# Reading a Mixed Surface: Designing a Binder for a PIN Domain

## The surface to be matched

How does a small protein hold a surface that is greasy in the middle and charged around it? The target is a PIN domain-containing protein from Bacteria; many members of this family are RNA-cutting enzymes. At the chosen site, the target offers Val74, Leu78 and Leu102 for burial, but it surrounds them with positive Arg3, Arg68, Arg73 and Lys81, negative Asp72, and polar Gln101 and Gln103. A binder must cover the first group without leaving the others unpaired.

Target sequence: MTRFVIGADVALHLAQTKAVVPTMHQLLAPTLIRSQVLAELYARVQRGELDRKTAERQLDHLRALRLRLLGDRVLQGLAWKIADQLRWPDTFMAEYIALTQLQADAFVCMDAALARAVSGIVKLASVDDLMASAQPR

The binder is a 68-residue minibinder, and helices 2 and 3 do the touching.

Starting design: HMSKREEYLKKAKLLLKLAKELGFPEELKNYAKFALKVIKEGDLESAAIVIYFKREEYKEELEKVENQ

This is the structural model for those sequences.
């Protein structure tokens, strides 16, 4: 069982593409992800980029991903430390990085700048790695 | 007269023992393993964060294990 942390961008990408993650992979995220995905879907509808019915179907897909949601004071403390270390303006992404360190094998990252920023702190994976049925050699 | 490193090693090992004996928050085992790893790397601040909050959370359970 390989454990991956996914961010809101990856979760929305999986919903948009209707992706089904192999059951051998466990998905984790901070509880924060619920608010972030809802807020982004709302914003896409308000901007006319997505209709409301499609947003509702994407929310249903996100619920079906079986994300394991975690959050506690350890996560908060480490997220603060990571955000401070990287000079980030807030702790939101640092929660994902902290959770990766605490509970997961890799952080799934689609953003090249973010990947460069955190590559020395966590192991990185691609969406393709997340979707693969066989273990990498 | 114990160093901070030795103190944190002792406390992180006790958390790991607790996780194994309870058998069921896998998250606690992973917290203990993380603490041991960062102590070895010299990052005592991260270890302290884990140890402080998890010892508070499992205070009564830890006392039982220490008294065995």
């Amino acid at each position: 069982m390989t454990r991956f942390v996914i961010g809101a961008d990856v979760a929305l990408h999986l919903a948009q593409t209707k992706a089904v993650v192999p059951t051998m992979h466990q998905l984790l995220a901070p509880t924060l992800i619920r608010s972030q995905v809802l807020a982004e879907l709302y914003a896409r509808v308000q901007r006319g980029e997505l209709d409301r019915k499609t947003a509702e179907r994407q929310l249903d897909h996100l619920r079906a991903l079986r994300l394991r949601l975690l959050g506690d004071r350890v996560l908060q403390g480490l997220a603060w430390k990571i955000a401070d270390q990287l000079r980030w303006p807030d702790t939101f992404m640092a929660e994902y990085i902290a959770l990766t360190q605490l509970q997961a094998d890799a952080f799934v990252c689609m953003d090249a700048a973010l990947a460069r920023a955190v590559s020395g702190i966590v192991k990185l994976a691609s969406v393709d790695d997340l979707m693969a049925s066989a273990q990498p050699r | 007269h114990m160093s901070k490193r030795e103190e944190y090693l002792k406390k992180a090992k006790l958390l790991l023992k607790l996780a194994k004996e309870l058998g069921f928050p896998e998250e606690l085992k992973n917290y203990a393993k993380f603490a041991l790893k960062v102590i070895k790397e010299g990052d005592l601040e991260s270890a302290a964060i884990v140890i402080y909050f998890k010892r508070e959370e499992y205070k009564e359970e830890l006392e039982k294990v220490e008294n065995q």

Nothing here has been tested at the bench: the structures, like every effect on binding, are a model's predictions. Each round mutates the template, meaning the best design so far, and a mutant replaces it only if it is predicted to bind better.

## The tail, the turn and the two facing helices

Q: The binder's first residue lies in a loop at the chain end. Is the variant with glycine in place of His1 predicted to bind the target less well than the template?

A: No, comparable binding is predicted, and the template stays as it is. Neither His1 nor Gly1 has a lasting contact with the target. The likely reason for the flat result is simply distance: a side chain that meets nothing has little to lose.

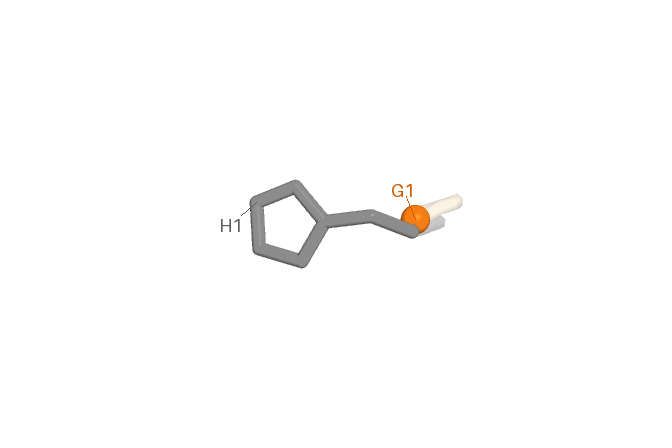
Glycine in place of His1, with the old side chain gray and the new one orange; no target residue (these would be blue) is close enough to be drawn. Only one of the repeated predictions is pictured each time, with dashes for its possible hydrogen bonds; the text counts only contacts that most of the models share.

Q: Now four mutations arrive together: leucine in place of Glu26, phenylalanine in place of Glu27, alanine in place of Glu45 and leucine in place of Phe53. Is this predicted to be a gain-of-affinity set?

A: No, it is predicted to reduce affinity greatly, so the template is kept. In the template, binder Glu27 forms a salt bridge with target Arg68 and its backbone hydrogen-bonds to Gln103. Glu26 lies near Arg3, Glu45 rests on Lys81, and Phe53 covers Arg73 and Val74. The model finds no reliable placement for the mutant. Removing three negative charges from a positive surface probably hurts, though the round cannot say which mutation matters most.

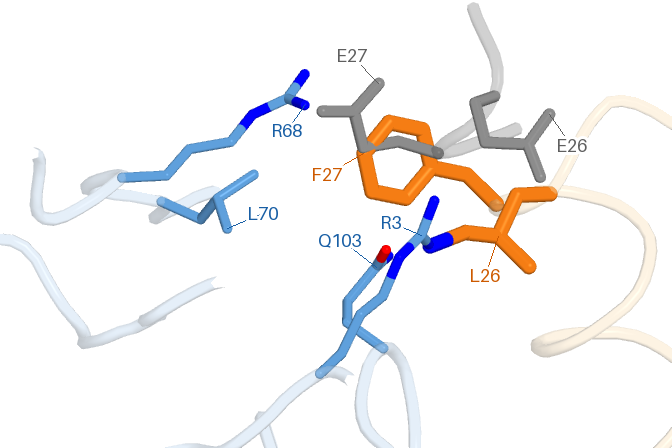
Phenylalanine in place of Glu27 and leucine in place of Glu26, with target residues Arg3, Arg68, Leu70 and Gln103.

Q: Pro25 sits in the loop just before helix 2. Is asparagine in place of Pro25 expected to compromise recognition of the target?

A: No, recognition is predicted to improve, and this mutant becomes the new template. Neither proline nor asparagine touches the target, so contacts do not explain the gain. One possibility is that asparagine, which often suits the start of a helix, helps the binder hold its own shape.

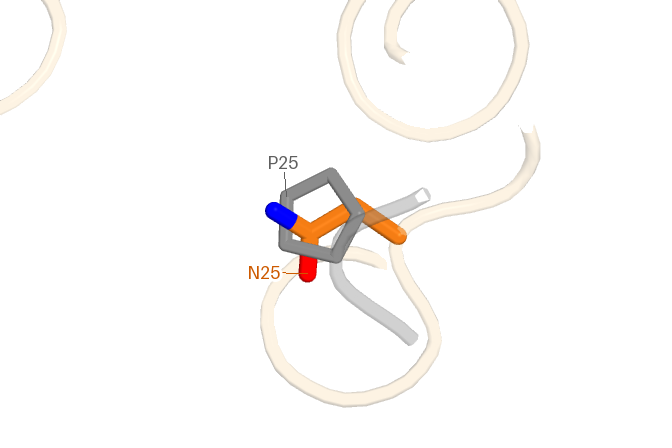
Asparagine in place of Pro25; no target residue is close enough to be drawn.

Q: Three mutations then reshape the greasy centre: tryptophan in place of Phe34, phenylalanine in place of Ile49 and tyrosine in place of Phe53. Is this variant predicted to bind less well than the template?

A: Yes, much weaker binding is predicted, and the template carrying Asn25 stays. Yet most contacts survive. Trp34 still meets Leu78 and Leu102, and its side chain hydrogen-bonds to the backbone of Gln101; Phe49 and Tyr53 keep their predecessors' partners. A salt bridge between binder Glu56 and target Arg73 disappears. That loss alone hardly accounts for so large a drop; added bulk in a closely packed centre may contribute.

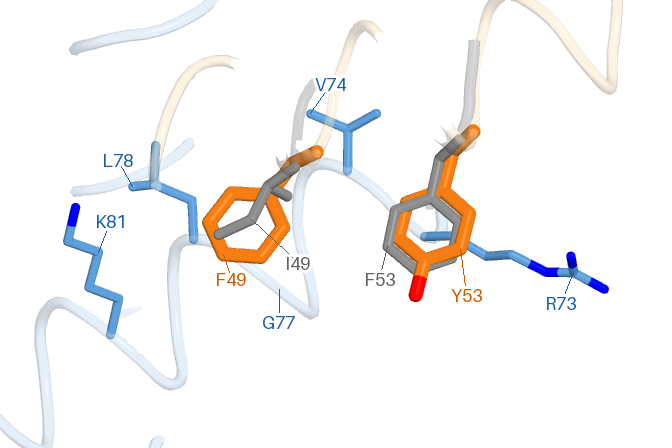
Phenylalanine in place of Ile49 and tyrosine in place of Phe53, with target residues Arg73, Val74, Gly77, Leu78 and Lys81.

## The charged rim and the greasy centre

Q: Leucine replaces both Glu27 and Phe34, glutamate replaces Asp43, and alanine replaces Glu45. Is this combination predicted to be a gain of affinity?

A: No, a large loss of affinity is predicted, and the template is unchanged. Glu27 had paired with Arg68, Asp43 with Lys81, and Glu45 had lain against Lys81, while Phe34 covered Leu78, Gln101 and Leu102. The mutant has no dependable predicted pose. Lost negative charge opposite Arg68 and Lys81 is a plausible cause, but the four mutations cannot be separated.

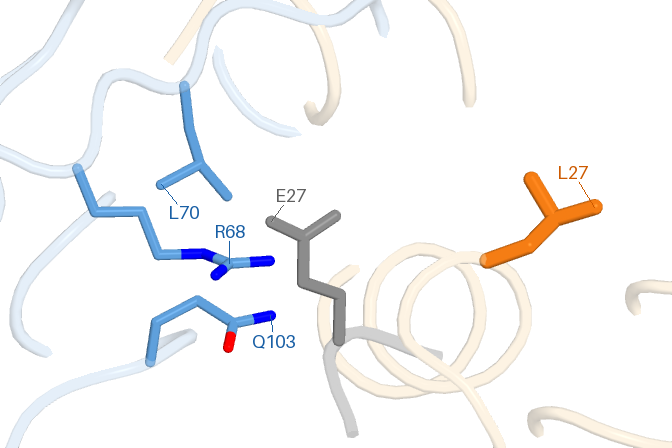
Leucine in place of Glu27, the variant laid onto the earlier design's pose, with target residues Arg68, Leu70 and Gln103.

Q: With Asn25 now in the template, the chain end is revisited. Is glycine in place of His1 expected to compromise recognition this time?

A: No, recognition is predicted to be unaffected, and the template stays. As before, position 1 has no lasting contact with the target in either form, which probably explains why the change passes unnoticed.

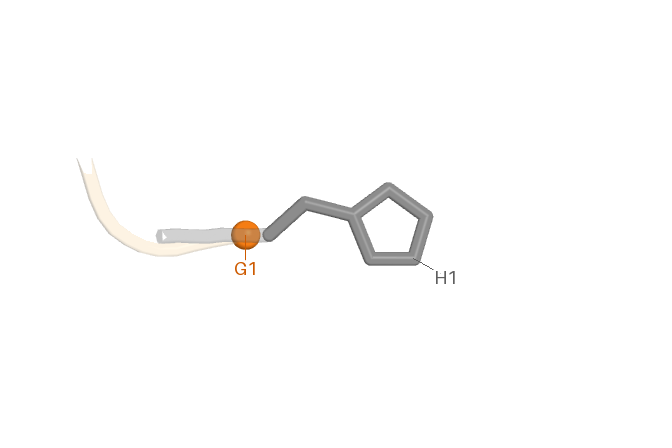
Glycine in place of His1 in the Asn25 background; no target residue is close enough to be drawn.

Q: Helix 2 next takes leucine in place of Asn30, glutamate in place of Tyr31 and glutamine in place of Phe34. Is the predicted binding weaker than the template's?

A: Yes, the predicted binding is far weaker, and the template holds. Asn30 had hydrogen-bonded to Gln103; Tyr31 had hydrogen-bonded to Asp72 while covering Val74 and Leu102; Phe34 had filled the space by Leu78. No trustworthy pose remains. A likely problem is mismatched polarity: Glu31 puts a negative charge near negative Asp72, and Gln34 offers a polar group to a greasy patch. Which mutation dominates is unknown.

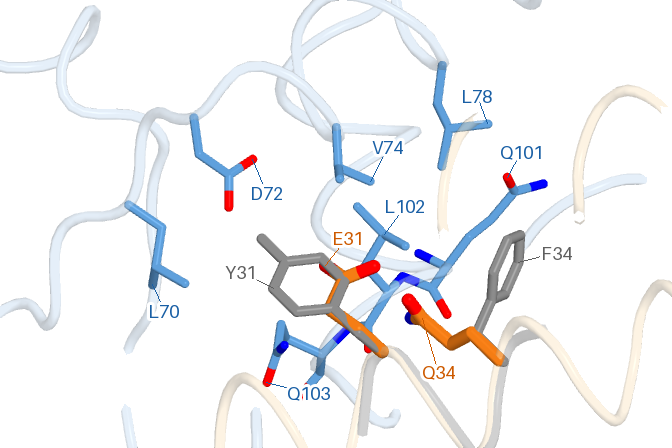
Glutamate in place of Tyr31 and glutamine in place of Phe34, the variant laid onto the earlier design's pose, with target residues Leu70, Asp72, Val74, Leu78, Gln101, Leu102 and Gln103.

## Positions away from the target

Q: Lys20 belongs to helix 1, which does not face the site. Is glutamate in place of Lys20 predicted to be a gain-of-affinity substitution?

A: No, affinity is predicted to be about the same, so the template remains. Position 20 has no lasting target contact before or after. Elsewhere, Glu27 no longer touches Leu70 and Glu56 loses its salt bridge with Arg73, yet the prediction barely moves. The contacts do not show what compensates.

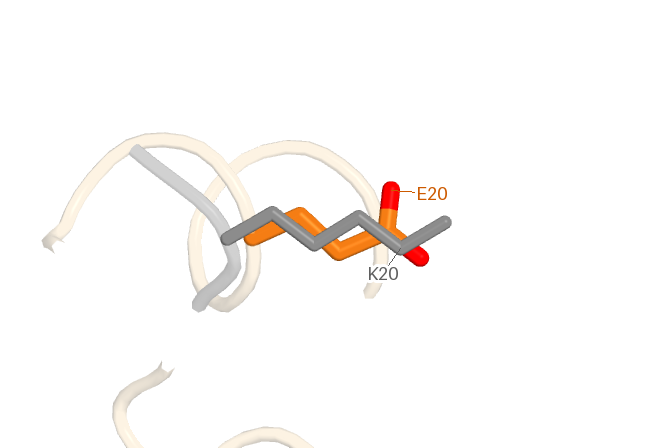
Glutamate in place of Lys20; no target residue is close enough to be drawn.

Q: Ile51 is on helix 3 but does not reach the target. Is valine in place of Ile51 expected to compromise recognition?

A: No, recognition is predicted to be essentially unaffected, and the template is kept. Both side chains are greasy and similar in size, and neither meets the target, so a small effect is unsurprising.

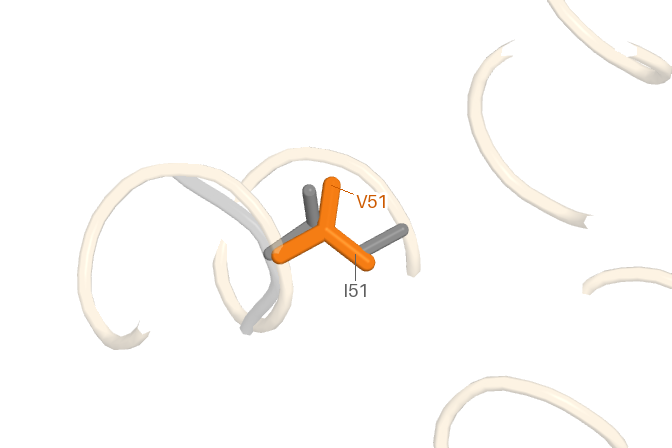
Valine in place of Ile51; no target residue is close enough to be drawn.

## Asn30 and its surroundings

Q: Aspartate replaces Asn30, arginine replaces both Ile49 and Phe53, and phenylalanine replaces Arg55. Is this variant predicted to bind less well than the template?

A: No, comparable binding is predicted, though the template stays. The model reaches that result with a different pose. Asp30 now pairs with Arg73; Arg49 forms a salt bridge with Asp105 and its side chain hydrogen-bonds to the backbone of Gln103, despite lying near like-charged Arg3; Arg53 rests on Leu102. Position 55 still touches nothing. New charge pairs may pay for the lost greasy contacts, but this describes another way of docking, not the template's.

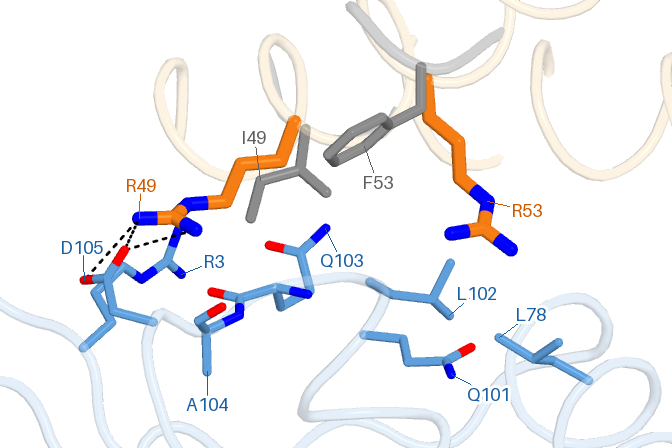
Arginine in place of Ile49 and of Phe53, the old binder laid onto the new pose, with target residues Arg3, Leu78, Gln101, Leu102, Gln103, Ala104 and Asp105.

Q: One of those mutations is now tried alone. Is aspartate in place of Asn30 predicted to improve affinity?

A: No, it is predicted to reduce affinity, and the template is unchanged. Asn30's hydrogen bond to Gln103 gives way to a salt bridge between Asp30 and Arg3. Meanwhile Glu27 loses its salt bridge with Arg68 and its backbone hydrogen bond to Gln103, although Tyr31 gains contacts with Asp72 and Gln103. The new charge pair probably costs more at neighbouring Glu27 than it returns.

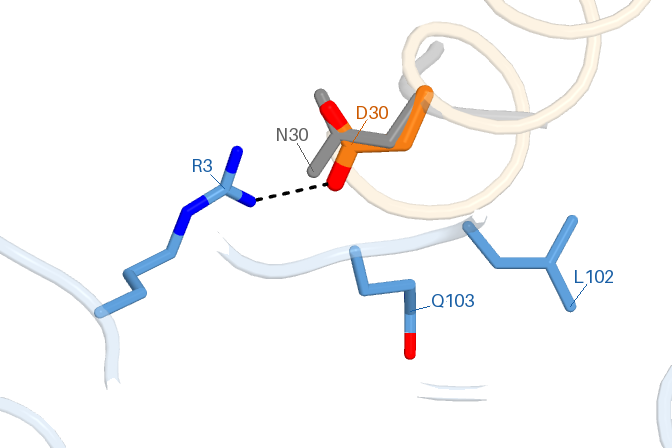
Aspartate in place of Asn30, with target residues Arg3, Leu102 and Gln103.

## Outer positions and the patch by Lys81

Q: Four positions without lasting target contacts change together: glutamate in place of Leu9, lysine in place of Glu21, alanine in place of Lys29 and histidine in place of Arg55. Is recognition expected to suffer?

A: No, recognition is predicted to improve, and this mutant becomes the new template. None of the four new side chains touches the target. The one contact gained is Glu26 against Arg3, a sensible match of opposite charges, but it may not be the whole cause. The credit belongs to the set, since no member is tested alone.

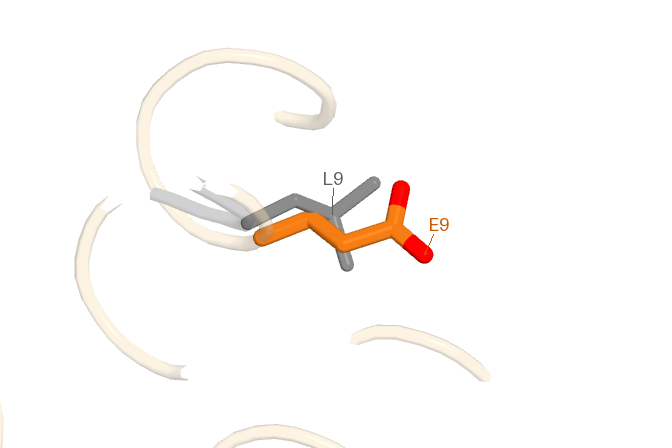
Glutamate in place of Leu9; no target residue is close enough to be drawn.

Q: Glutamate in place of Lys20 and valine in place of Ile51 return, joined by alanine in place of Ser46 on helix 3. Is the predicted binding weaker than the template's?

A: No, better binding is predicted, and the triple mutant becomes the template. Ser46 had hydrogen-bonded to Lys81; Ala46 simply rests against it. A small nonpolar side chain may suit the lysine's carbon chain. The other two mutations were neutral alone in an earlier background, which points towards Ala46 without proving it.

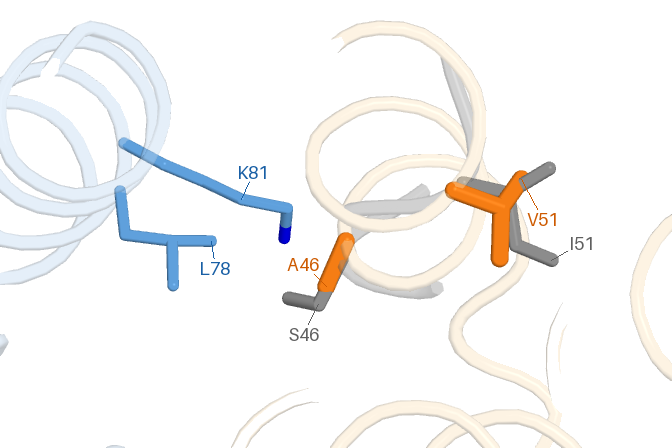
Alanine in place of Ser46 and valine in place of Ile51, with target residues Leu78 and Lys81.

Q: Phenylalanine replaces Tyr31, tyrosine replaces Phe34, aspartate replaces Glu45 and lysine replaces Ala46. Is this predicted to be a gain of affinity?

A: No, affinity is predicted to fall sharply, and the template stays. Phe31 cannot supply the side-chain hydrogen bond that Tyr31 makes with Asp72, and Lys46 brings a positive charge towards positive Lys81. The latter is a plausible source of repulsion. The pose is no longer reliable, and the four effects remain entangled.

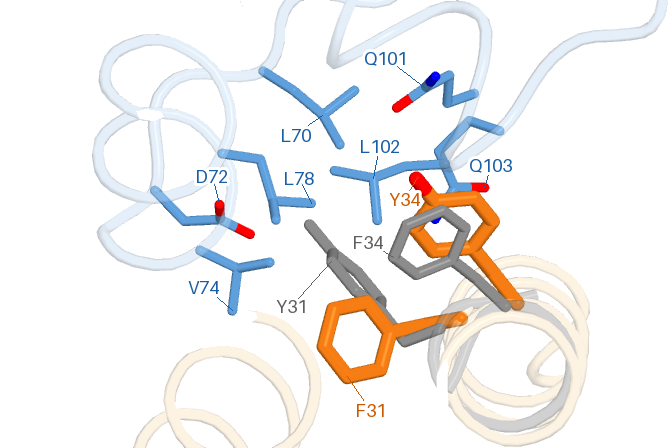
Tyrosine in place of Phe34 and phenylalanine in place of Tyr31, the variant laid onto the earlier design's pose, with target residues Leu70, Asp72, Val74, Leu78, Gln101, Leu102 and Gln103.

## Helix 2 and helix 3 together

Q: Asn30 is mutated alone once more. Is isoleucine in its place expected to compromise recognition?

A: Yes, recognition is predicted to be badly compromised, and the template is retained. Ile30 still touches Gln103 but cannot hydrogen-bond to it through its side chain. Glu27 also loses its backbone hydrogen bond to Gln103, and Ile49 leaves Val74. An unsatisfied polar partner is the likely problem.

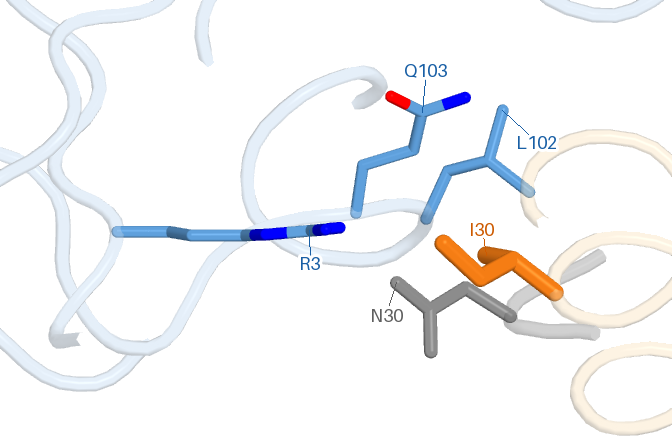
Isoleucine in place of Asn30, with target residues Arg3, Leu102 and Gln103.

Q: Helix 3 receives threonine in place of Ala46, arginine in place of Ile49 and isoleucine in place of Val51. Is this variant predicted to bind less well than the template?

A: Yes, much weaker binding is predicted, so the template stays. Ile49 had covered Val74, Gly77 and Leu78, and Ala46 had rested on Lys81; now no pose is convincing. Placing charged arginine where a greasy side chain was buried is a probable cost, though its share cannot be isolated.

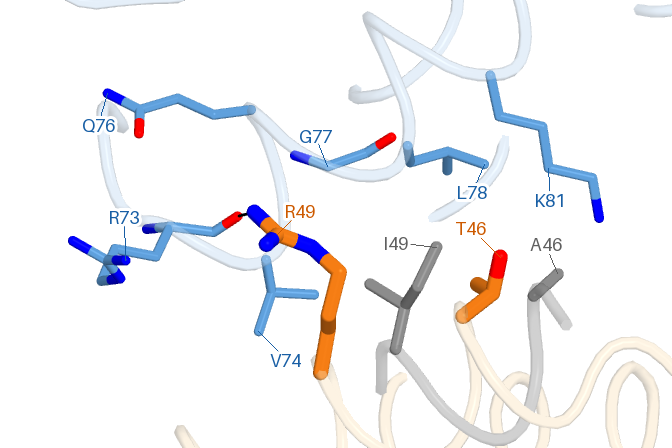
Arginine in place of Ile49 and threonine in place of Ala46, with target residues Arg73, Val74, Gln76, Gly77, Leu78 and Lys81.

Q: Leucine replaces Glu27 and Phe53, arginine replaces Ala46, and asparagine replaces Lys54. Is this set predicted to improve affinity?

A: No, it is predicted to reduce affinity greatly, and the template is unchanged. The binder shifts: Leu27 meets Asp72 instead of pairing with Arg68, and Asn54 loses Lys54's salt bridge with Asp72. Arg46 reaches Gln101 and its side chain hydrogen-bonds to the backbone of Ala104, while Glu26 loses Arg3 and Asn30 loses Gln103. The lost charge pairs probably outweigh the new contacts.

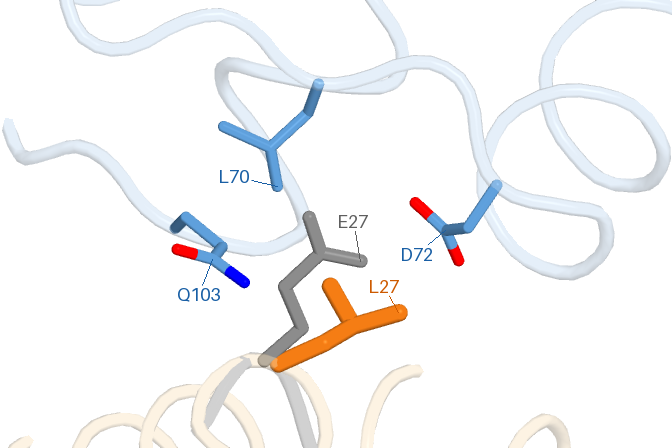
Leucine in place of Glu27, the old binder laid onto the new pose, with target residues Leu70, Asp72 and Gln103.

The best design is therefore the triple mutant with Glu20, Ala46 and Val51, built on Asn25, Glu9, Lys21, Ala29 and His55. It is predicted to bind far better than the starting design.

Final design: HMSKREEYEKKAKLLLKLAEKLGFNEELANYAKFALKVIKEGDLEAAAIVVYFKHEEYKEELEKVENQ

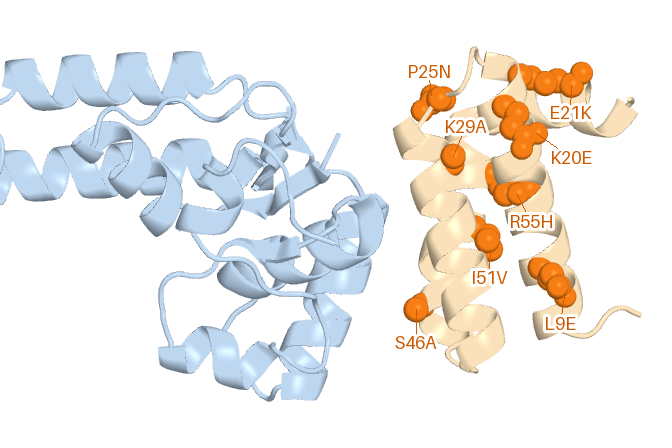
The whole final complex, target pale blue and binder pale orange, with the side chains that differ from the start as orange spheres.

## What this target wants from a binder

The predictions favor a greasy centre inside a ring of matched charges. Phe34, Ile49 and Phe53 cover Val74, Leu78 and their neighbours; every replacement tried in this pose accompanies a large predicted loss, but always in company. Tyr31 adds a hydrogen bond to Asp72, and that aromatic, polar combination appears worth keeping.

Around the centre, negative side chains suit the target's positive ones: Glu26 for Arg3, Glu27 for Arg68, Asp43 and Glu45 for Lys81, and Glu56 for Arg73. Lys54 answers Asp72. Most of this support comes from contacts and grouped mutations, so each residue's own weight is uncertain.

Asn30 has the clearest evidence. Alone, aspartate is predicted to weaken binding and isoleucine is predicted to weaken it greatly, so a neutral side chain that hydrogen-bonds to Gln103 is favored. At position 46, small alanine looks suitable, while the sets containing threonine, lysine or arginine there fare badly in the predictions.

What to avoid, then, is greasy residues in place of the charged rim, and polar or charged ones in the centre unless the whole pose is to change. Positions away from the target deserve attention too: Asn25 improves the prediction without touching anything, whereas changes at positions 1, 20 and 51 alone scarcely matter.